Interviewer: The target is a PRC-barrel domain-containing protein, and its site mixes acidic side chains with hydrophobic ones. How does a binder cover the greasy parts without stripping water from charges that have no partner?

The target sequence is: MARISEFQVKEVVNVENGKLLGHIGDLDVNMTTGKIEHIVIPGAGKMLGLFGRENDVVIPWRNIVRVGDDVILVRFGDGFTGNEGNSES

The starting antibody Fv is: VH: EVQLVESGGGLVQPGRSLRLSCTASGFNFINHDMDWVRQAPGKGLEWVAEIESESYDYHTEYAESVKGRFTISRDDSKSIVYLQMNSLRTEDTALYYCTRLGGWIRIKTGKVSEDVWGKGTTVTVSS VL: DIQMTQSPSSVSASVGDRVTITCRASQSINNGLNWYQQKPGKAPKLLIYKASNLESGVPSRFSGSGSGTDFTLTISSLQPEDFASYFCQQLLKKPYTFGGGTKVEME

Predicted complex (target, then binder):
């Protein structure tokens, strides 16, 4: 079982386009089950030109394709509904 | 705005079936577990069933009182959760709420996704 | 299943009173307990999650305490809008059972 600290040192890369998204800076954890729901990459939205109250990229746990030694591969699309963890009231 | 709207309730005879629907809007439905909770007239709350998000393979769980008779399911493309209620009994008479219970917390900031409850749909099982 | 025993079943109180409601779990639920408020004809509203954390927008006169099996909801100075029913719910282990409720009524 991987530790959260092991995830935070790895680079997150989008398999859809090969772009570097950054590092995991936060997690959303289900309050009932304790399972990880999303990984959060701070500031990556600013690099992608996304604007809102927060510039973080929020990636559902299921979209992690592979966790390698130095890299975490994720599936992340342009039309994501990603206000879920950002500023959603 | 975040909303859950239930439908499909009604008056039915014991032994019959009903299918409840709950339409979700205003949040990323696919990322959330969804629950049904019921409240018999003048009584307390009873948790009925849960279906987890796709991230956890849509795992389902049921209260013992409904196990084997009720089936929870979801259609993520339409943002709808269903409760198929078979072999209904008079003790199933209740107001049925669709809920998003126990969302998530963002660990470093402490931000939470809020509890969401619908207005409920009434099921009356009577001869 | 984890049984939740809530007491009292009702309490008569006046505006300004301190009101204390308790829940006891049949086995340890750590801090996995929510408190809800329900007004007649309305859906329950979350007040407190994980035993002691105030939900957003909930007044600071509400507080929760406890862990393990014994939990308390306290309203430090009852306001007119606080006359309602209150329910605890454990969320550690499915089925996520509720307490029987406490009706807070005007004296």
């Amino acid at each position: 079982m991987a530790r959260i600290s092991e995830f935070q040192v790895k680079e997150v890369v989008n398999v859809e386009n090969g772009k570097l998204l950054g590092h995991i800076g936060d997690l959303d954890v289900n309050m009932t089950t304790g399972k990880i729901e999303h990984i959060v990459i701070p500031g990556a939205g600013k690099m992608l030109g996304l604007f809102g109250r927060e510039n973080d990229v929020v990636i559902p746990w299921r979209n992690i394709v592979r966790v390698g030694d130095d890299v975490i591969l994720v599936r992340f699309g342009d039309g994501f509904t990603g206000n879920e963890g950002n500023s959603e009231s | 705005e975040v909303q859950l709207v239930e439908s499909g309730g009604g008056l039915v005879q014991p032994g019959r079936s009903l299918r409840l629907s709950c339409t979700a809007s205003g949040f990323n439905f696919i990322n959330h577990d969804m629950d049904w909770v019921r409240q018999a007239p003048g009584k307390g709350l009873e948790w009925v069933a849960e279906i987890e998000s796709e991230s956890y393979d849509y795992h389902t769980e049921y209260a013992e009182s409904v196990k084997g008779r009720f089936t929870i399911s979801r259609d993520d493309s339409k943002s709808i959760v269903y409760l198929q209620m078979n072999s209904l009994r008079t003790e199933d008479t209740a107001l049925y709420y669709c809920t998003r219970l126990g969302g998530w917390i963002r660990i470093k900031t402490g931000k939470v996704s809020e509890d969401v409850w619908g207005k409920g749909t009434t099921v009356t099982v009577s001869s | 299943d984890i049984q939740m025993t809530q007491s009292p079943s009702s309490v008569s109180a006046s505006v300004g009173d301190r009101v204390t409601i308790t829940c006891r779990a049949s086995q340890s639920i750590n801090n996995g307990l929510n408190w809800y408020q329900q007004k007649p004809g309305k859906a329950p509203k979350l007040l407190i999650y994980k035993a002691s954390n105030l939900e957003s927008g909930v007044p600071s006169r509400f507080s929760g305490s406890g862990s393990g099996t014994d939990f308390t909801l306290t309203i430090s100075s009852l306001q007119p809008e606080d006359f309602a029913s209150y329910f605890c719910q454990q969320l550690l282990k499915k089925p996520y059972t509720f307490g029987g409720g406490t009706k807070v009524e005007m004296e």

Designer: We can compare mutants, bearing in mind that all structures and binding effects are computed, not measured. HC and LC mark the binder's heavy and light chains, and numbering is sequential along each chain.

Interviewer: Does HC I105E/K108F, in CDR-H3, weaken or strengthen the association?

Designer: It is predicted to weaken it. The pair makes the loop more negative, which may suit an acidic site poorly, but neither mutant nor starting design has a reliable pose.

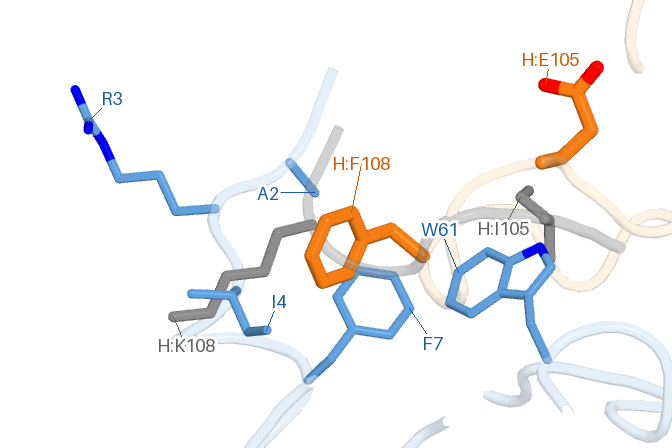
HC I105E/K108F near target R3, F7 and W61, with the old binder laid onto the new pose, old side chains gray, new ones orange and target residues blue. Here and below, any dashes link polar atoms that lie close in one sampled model; the text follows the consensus of the predictions, so the two can differ.

Interviewer: Up, down or flat: how does HC R106Y affect binding?

Designer: Down, in the prediction. CDR-H3 trades a positive charge for an aromatic ring, though placement is too uncertain to identify lost contacts.

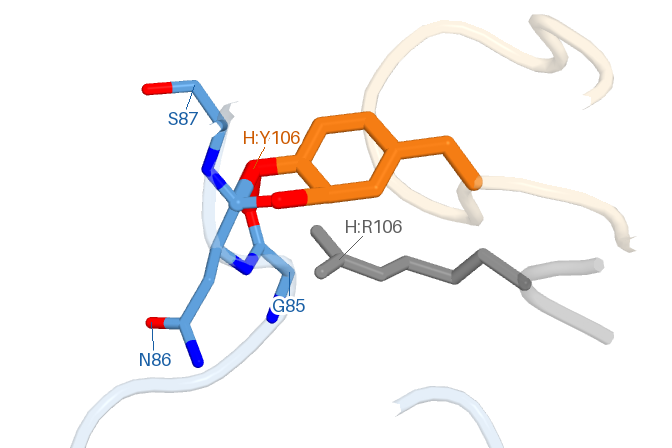
HC R106Y near target G85, N86 and S87, with the old binder laid onto the new pose.

Interviewer: Does HC I30S enhance binding?

Designer: No, predicted binding is about the same. This CDR-H1 side chain becomes small and polar, the pose stays unresolved, and isoleucine is kept.

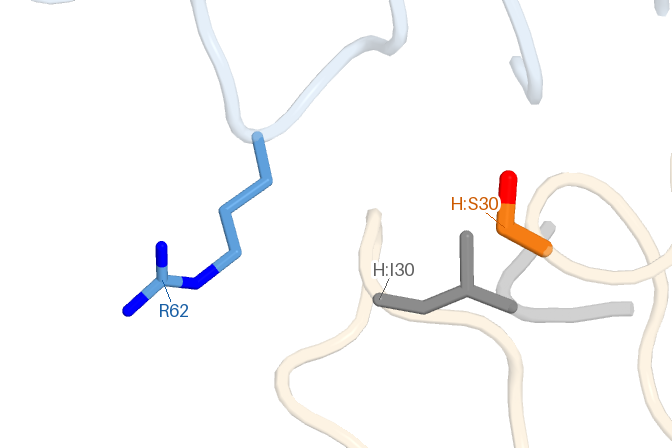
HC I30S near target R62.

Interviewer: Does HC W104H weaken or strengthen the association?

Designer: Weakens it, as modelled. Histidine offers CDR-H3 a smaller, more polar ring, but there are no dependable contacts to explain the result.

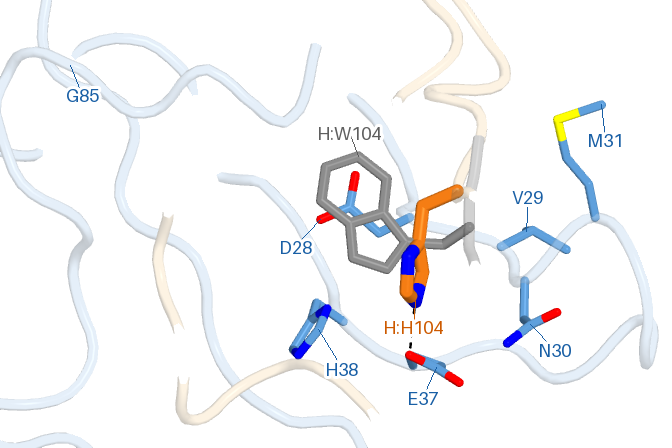
HC W104H near target D28, M31 and H38.

Interviewer: And HC W104R: up, down or flat?

Designer: Predicted binding goes down, again without a trustworthy pose. Added positive charge apparently cannot replace tryptophan here. The starting design remains the current lead.

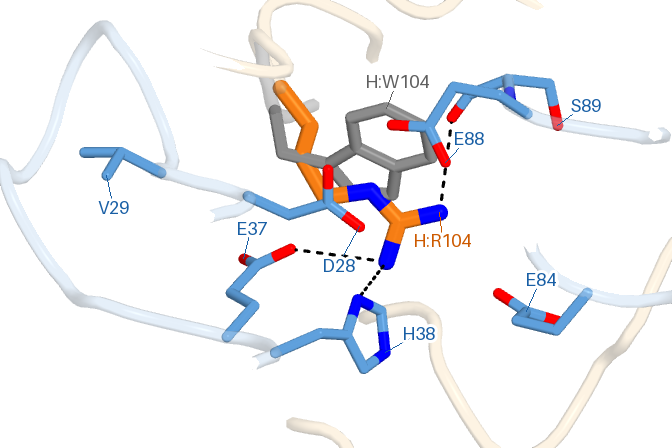
HC W104R near target D28, E37 and H38.

Interviewer: Does HC N31I/LC G32N enhance binding?

Designer: Yes, it is predicted to, and it becomes the current lead. A credible pose emerges, with HC I31 in CDR-H1 resting against target H38 and LC N32 in CDR-L1 grazing target T32. Isoleucine plausibly gives the histidine ring a nonpolar surface, but neither substitution can be credited alone.

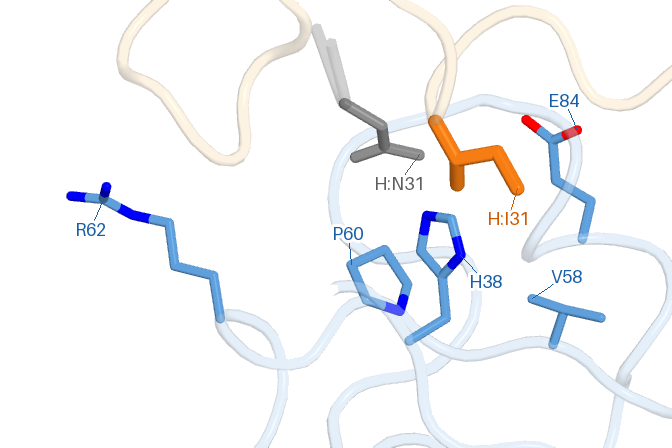
HC N31I near target H38, V58 and P60.

Interviewer: Does HC W104K weaken or strengthen that lead's association?

Designer: It greatly weakens the predicted association. HC W104 lies against target D28 and H38, whereas the mutant has no settled pose. Lysine could in principle pair with aspartate, but its flexible chain probably cannot replace the broad indole face.

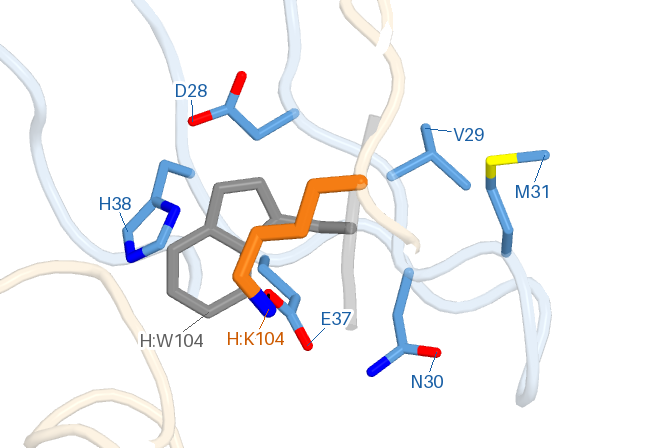
HC W104K near target D28, E37 and H38.

Interviewer: Which way does HC W104N move binding?

Designer: Far down, by prediction, and the pose becomes uncertain. Asparagine is probably too small and polar to cover target D28 and H38 as tryptophan does.

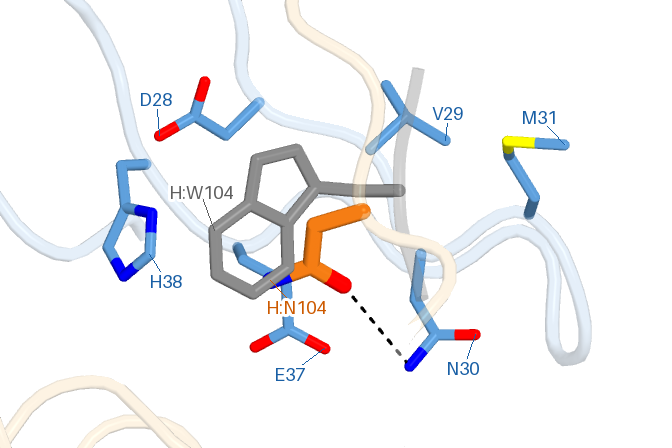
HC W104N near target D28, N30 and H38.

Interviewer: Does HC I105L/R106Y enhance binding?

Designer: No, computed binding falls sharply. In the current lead, HC I105 hydrogen-bonds backbone to backbone with target V29 and leans on target M31. HC R106 lies along target D26, D28 and V40, forming a salt bridge with D28. The mutant cannot be placed reliably. Losing that charge is a plausible cause, though leucine's different branching may matter too.

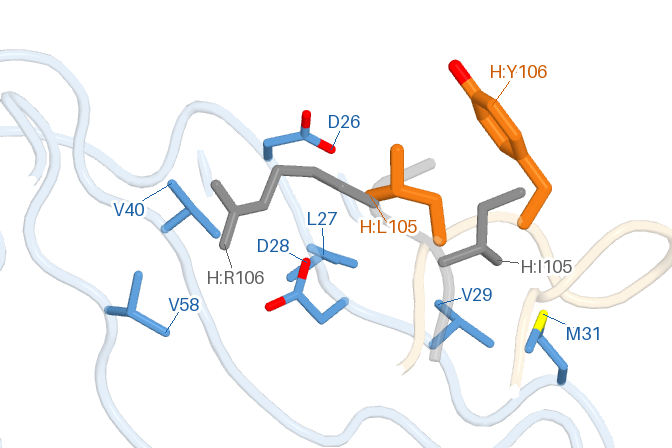
HC I105L/R106Y laid onto the earlier design's pose, near target D26, D28, V29 and M31.

Interviewer: Up, down or flat for HC G103D/R106S?

Designer: Down, as modelled, with no clear pose. HC G103 shares a backbone hydrogen bond with target M31 in the current lead. Aspartate restricts that backbone and adds negative charge, while serine removes the salt-bridging arginine. Either could contribute.

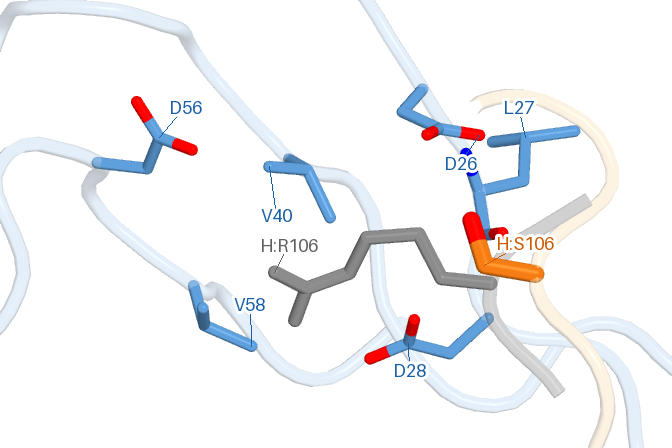
HC R106S laid onto the earlier design's pose, near target D26, D28 and V40.

Interviewer: Does HC V112P enhance binding?

Designer: Yes, the predicted gain is large, making this the current lead. Valine at this CDR-H3 position sits against target M31, while proline only brushes it and the pose shifts. That lighter contact doesn't explain the gain. Proline's constrained backbone may favor a loop shape that fits the site.

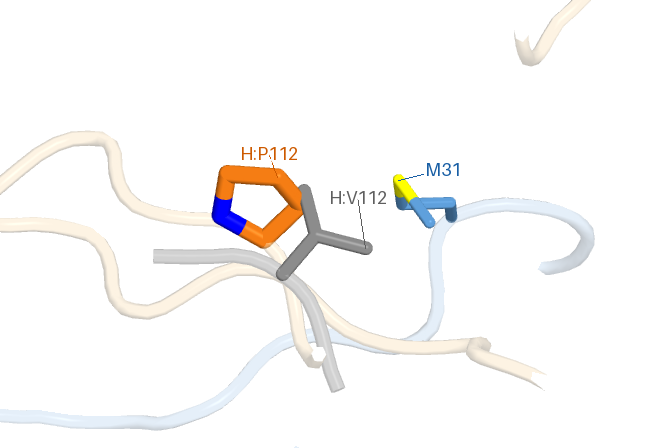
HC V112P near target M31.

Interviewer: Does LC N32L weaken or strengthen the association?

Designer: It is expected to weaken it greatly. LC N32 now hydrogen-bonds to target T32, which leucine's nonpolar side chain merely skims. The pose shifts, and target M31 loses both its packing with LC Y49 and its backbone hydrogen bond with LC K50. HC I31 gains a hydrogen bond from its backbone to target H38, and HC S55 meets target R62, but these apparently cannot compensate.

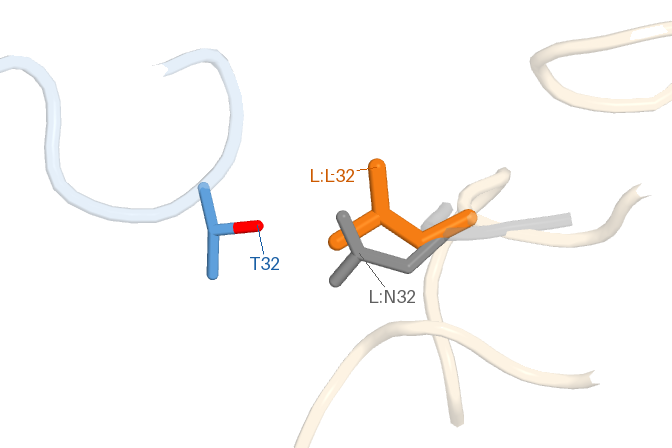
LC N32L near target T32.

Interviewer: Does LC Y49V send binding up, send it down or leave it flat?

Designer: Far down, in the prediction, leaving no dependable pose. Although a framework residue, LC Y49 presses against target M31. Aromatic rings suit methionine's polarizable sulfur, and valine probably lacks the reach.

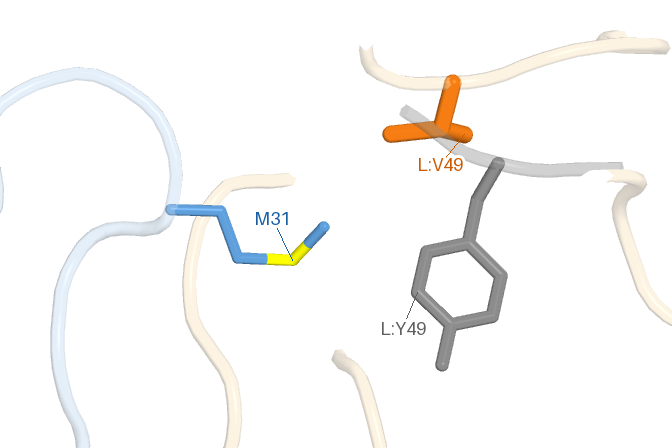
LC Y49V near target M31.

Interviewer: Does HC W104F/I105Y enhance binding?

Designer: No, it greatly reduces predicted binding. Phenylalanine still meets target D28 and H38, and tyrosine keeps isoleucine's contacts while adding packing against target V29. The pose shifts, bringing HC S55 against target R62 and HC I107 against target L27. These contacts don't account for the loss. Phenylalanine's smaller ring and missing NH could matter, as could tyrosine's bulk.

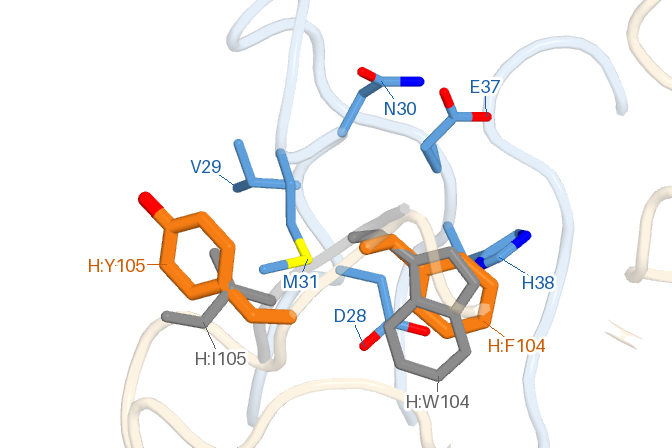
HC W104F/I105Y near target D28, V29, M31 and H38.

Interviewer: Does HC G102P weaken or strengthen the association?

Designer: Strengthens it, as computed, so it joins the current lead. Glycine makes no steady target contact, and proline only grazes target M31. Elsewhere, HC I31 gains packing against target P60, and HC I107 against target L27. I infer an indirect benefit from stiffening CDR-H3.

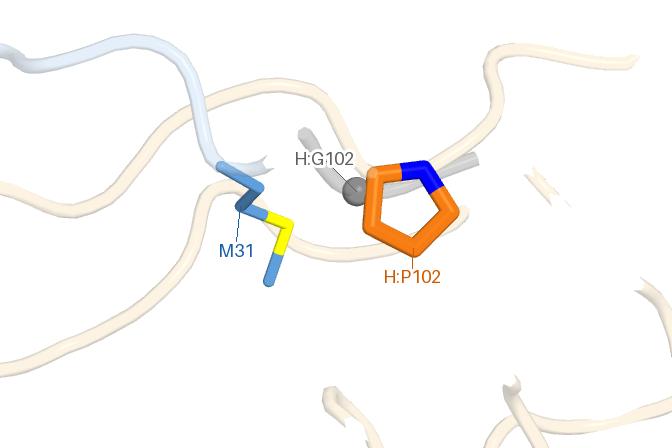
HC G102P near target M31.

Interviewer: Up, down or flat for HC I105Y alone?

Designer: Predicted binding goes down, so isoleucine stays. Tyrosine retains the backbone hydrogen bond to target V29 and the packing with target M31, and also lies against V29. The contacts leave the decline unexplained, though a bulky ring may fit less comfortably.

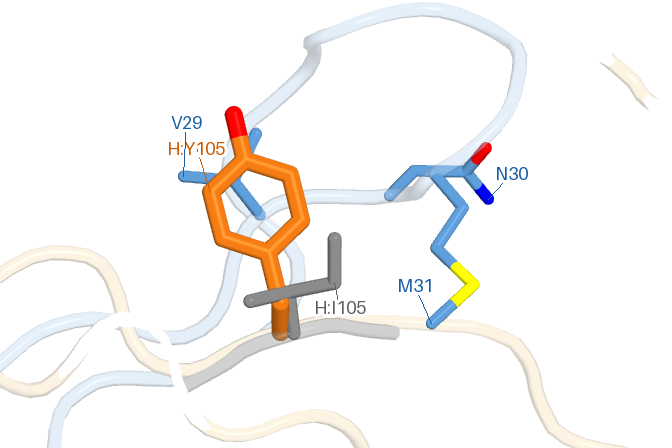
HC I105Y near target V29, N30 and M31.

Interviewer: Which design ranks best overall?

Designer: The one carrying HC N31I/G102P/V112P and LC G32N. Its predicted binding is far better than the starting design's, with moderate confidence in the interface.

Its sequence is: VH: EVQLVESGGGLVQPGRSLRLSCTASGFNFIIHDMDWVRQAPGKGLEWVAEIESESYDYHTEYAESVKGRFTISRDDSKSIVYLQMNSLRTEDTALYYCTRLPGWIRIKTGKPSEDVWGKGTTVTVSS VL: DIQMTQSPSSVSASVGDRVTITCRASQSINNNLNWYQQKPGKAPKLLIYKASNLESGVPSRFSGSGSGTDFTLTISSLQPEDFASYFCQQLLKKPYTFGGGTKVEME

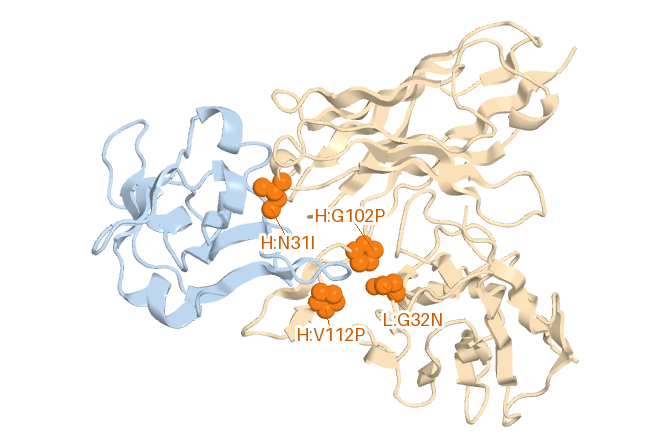
The whole final complex, with the target pale blue, the binder pale orange and side chains that differ from the start as orange spheres.

Interviewer: What does this target want from a binder?

Designer: The predictions favor a CDR-H3 that pairs backbone to backbone with the target, HC G103, I105 and I107 meeting target M31, V29 and L27 respectively. Prolines at HC 102 and 112 probably support that shape.

The target's acids get polar partners. HC W104 hydrogen-bonds to target D28 while covering target H38, and HC R106 forms salt bridges with target D28 and D56. HC K108 lies along target D26, and HC Y56 hydrogen-bonds to target E37. With the charges reversed, HC D57 pairs with target R62.

The hydrophobic parts get close packing. HC I31 covers target H38, V58 and P60, while HC I105, HC P112, LC Y49 and LC K50 surround target M31. Beside target T32, polar asparagine is favored over leucine at LC 32.

The predictions argue against replacing HC W104 or R106, shrinking LC Y49 to valine, or putting tyrosine at HC 105, even when a substitution adds contacts.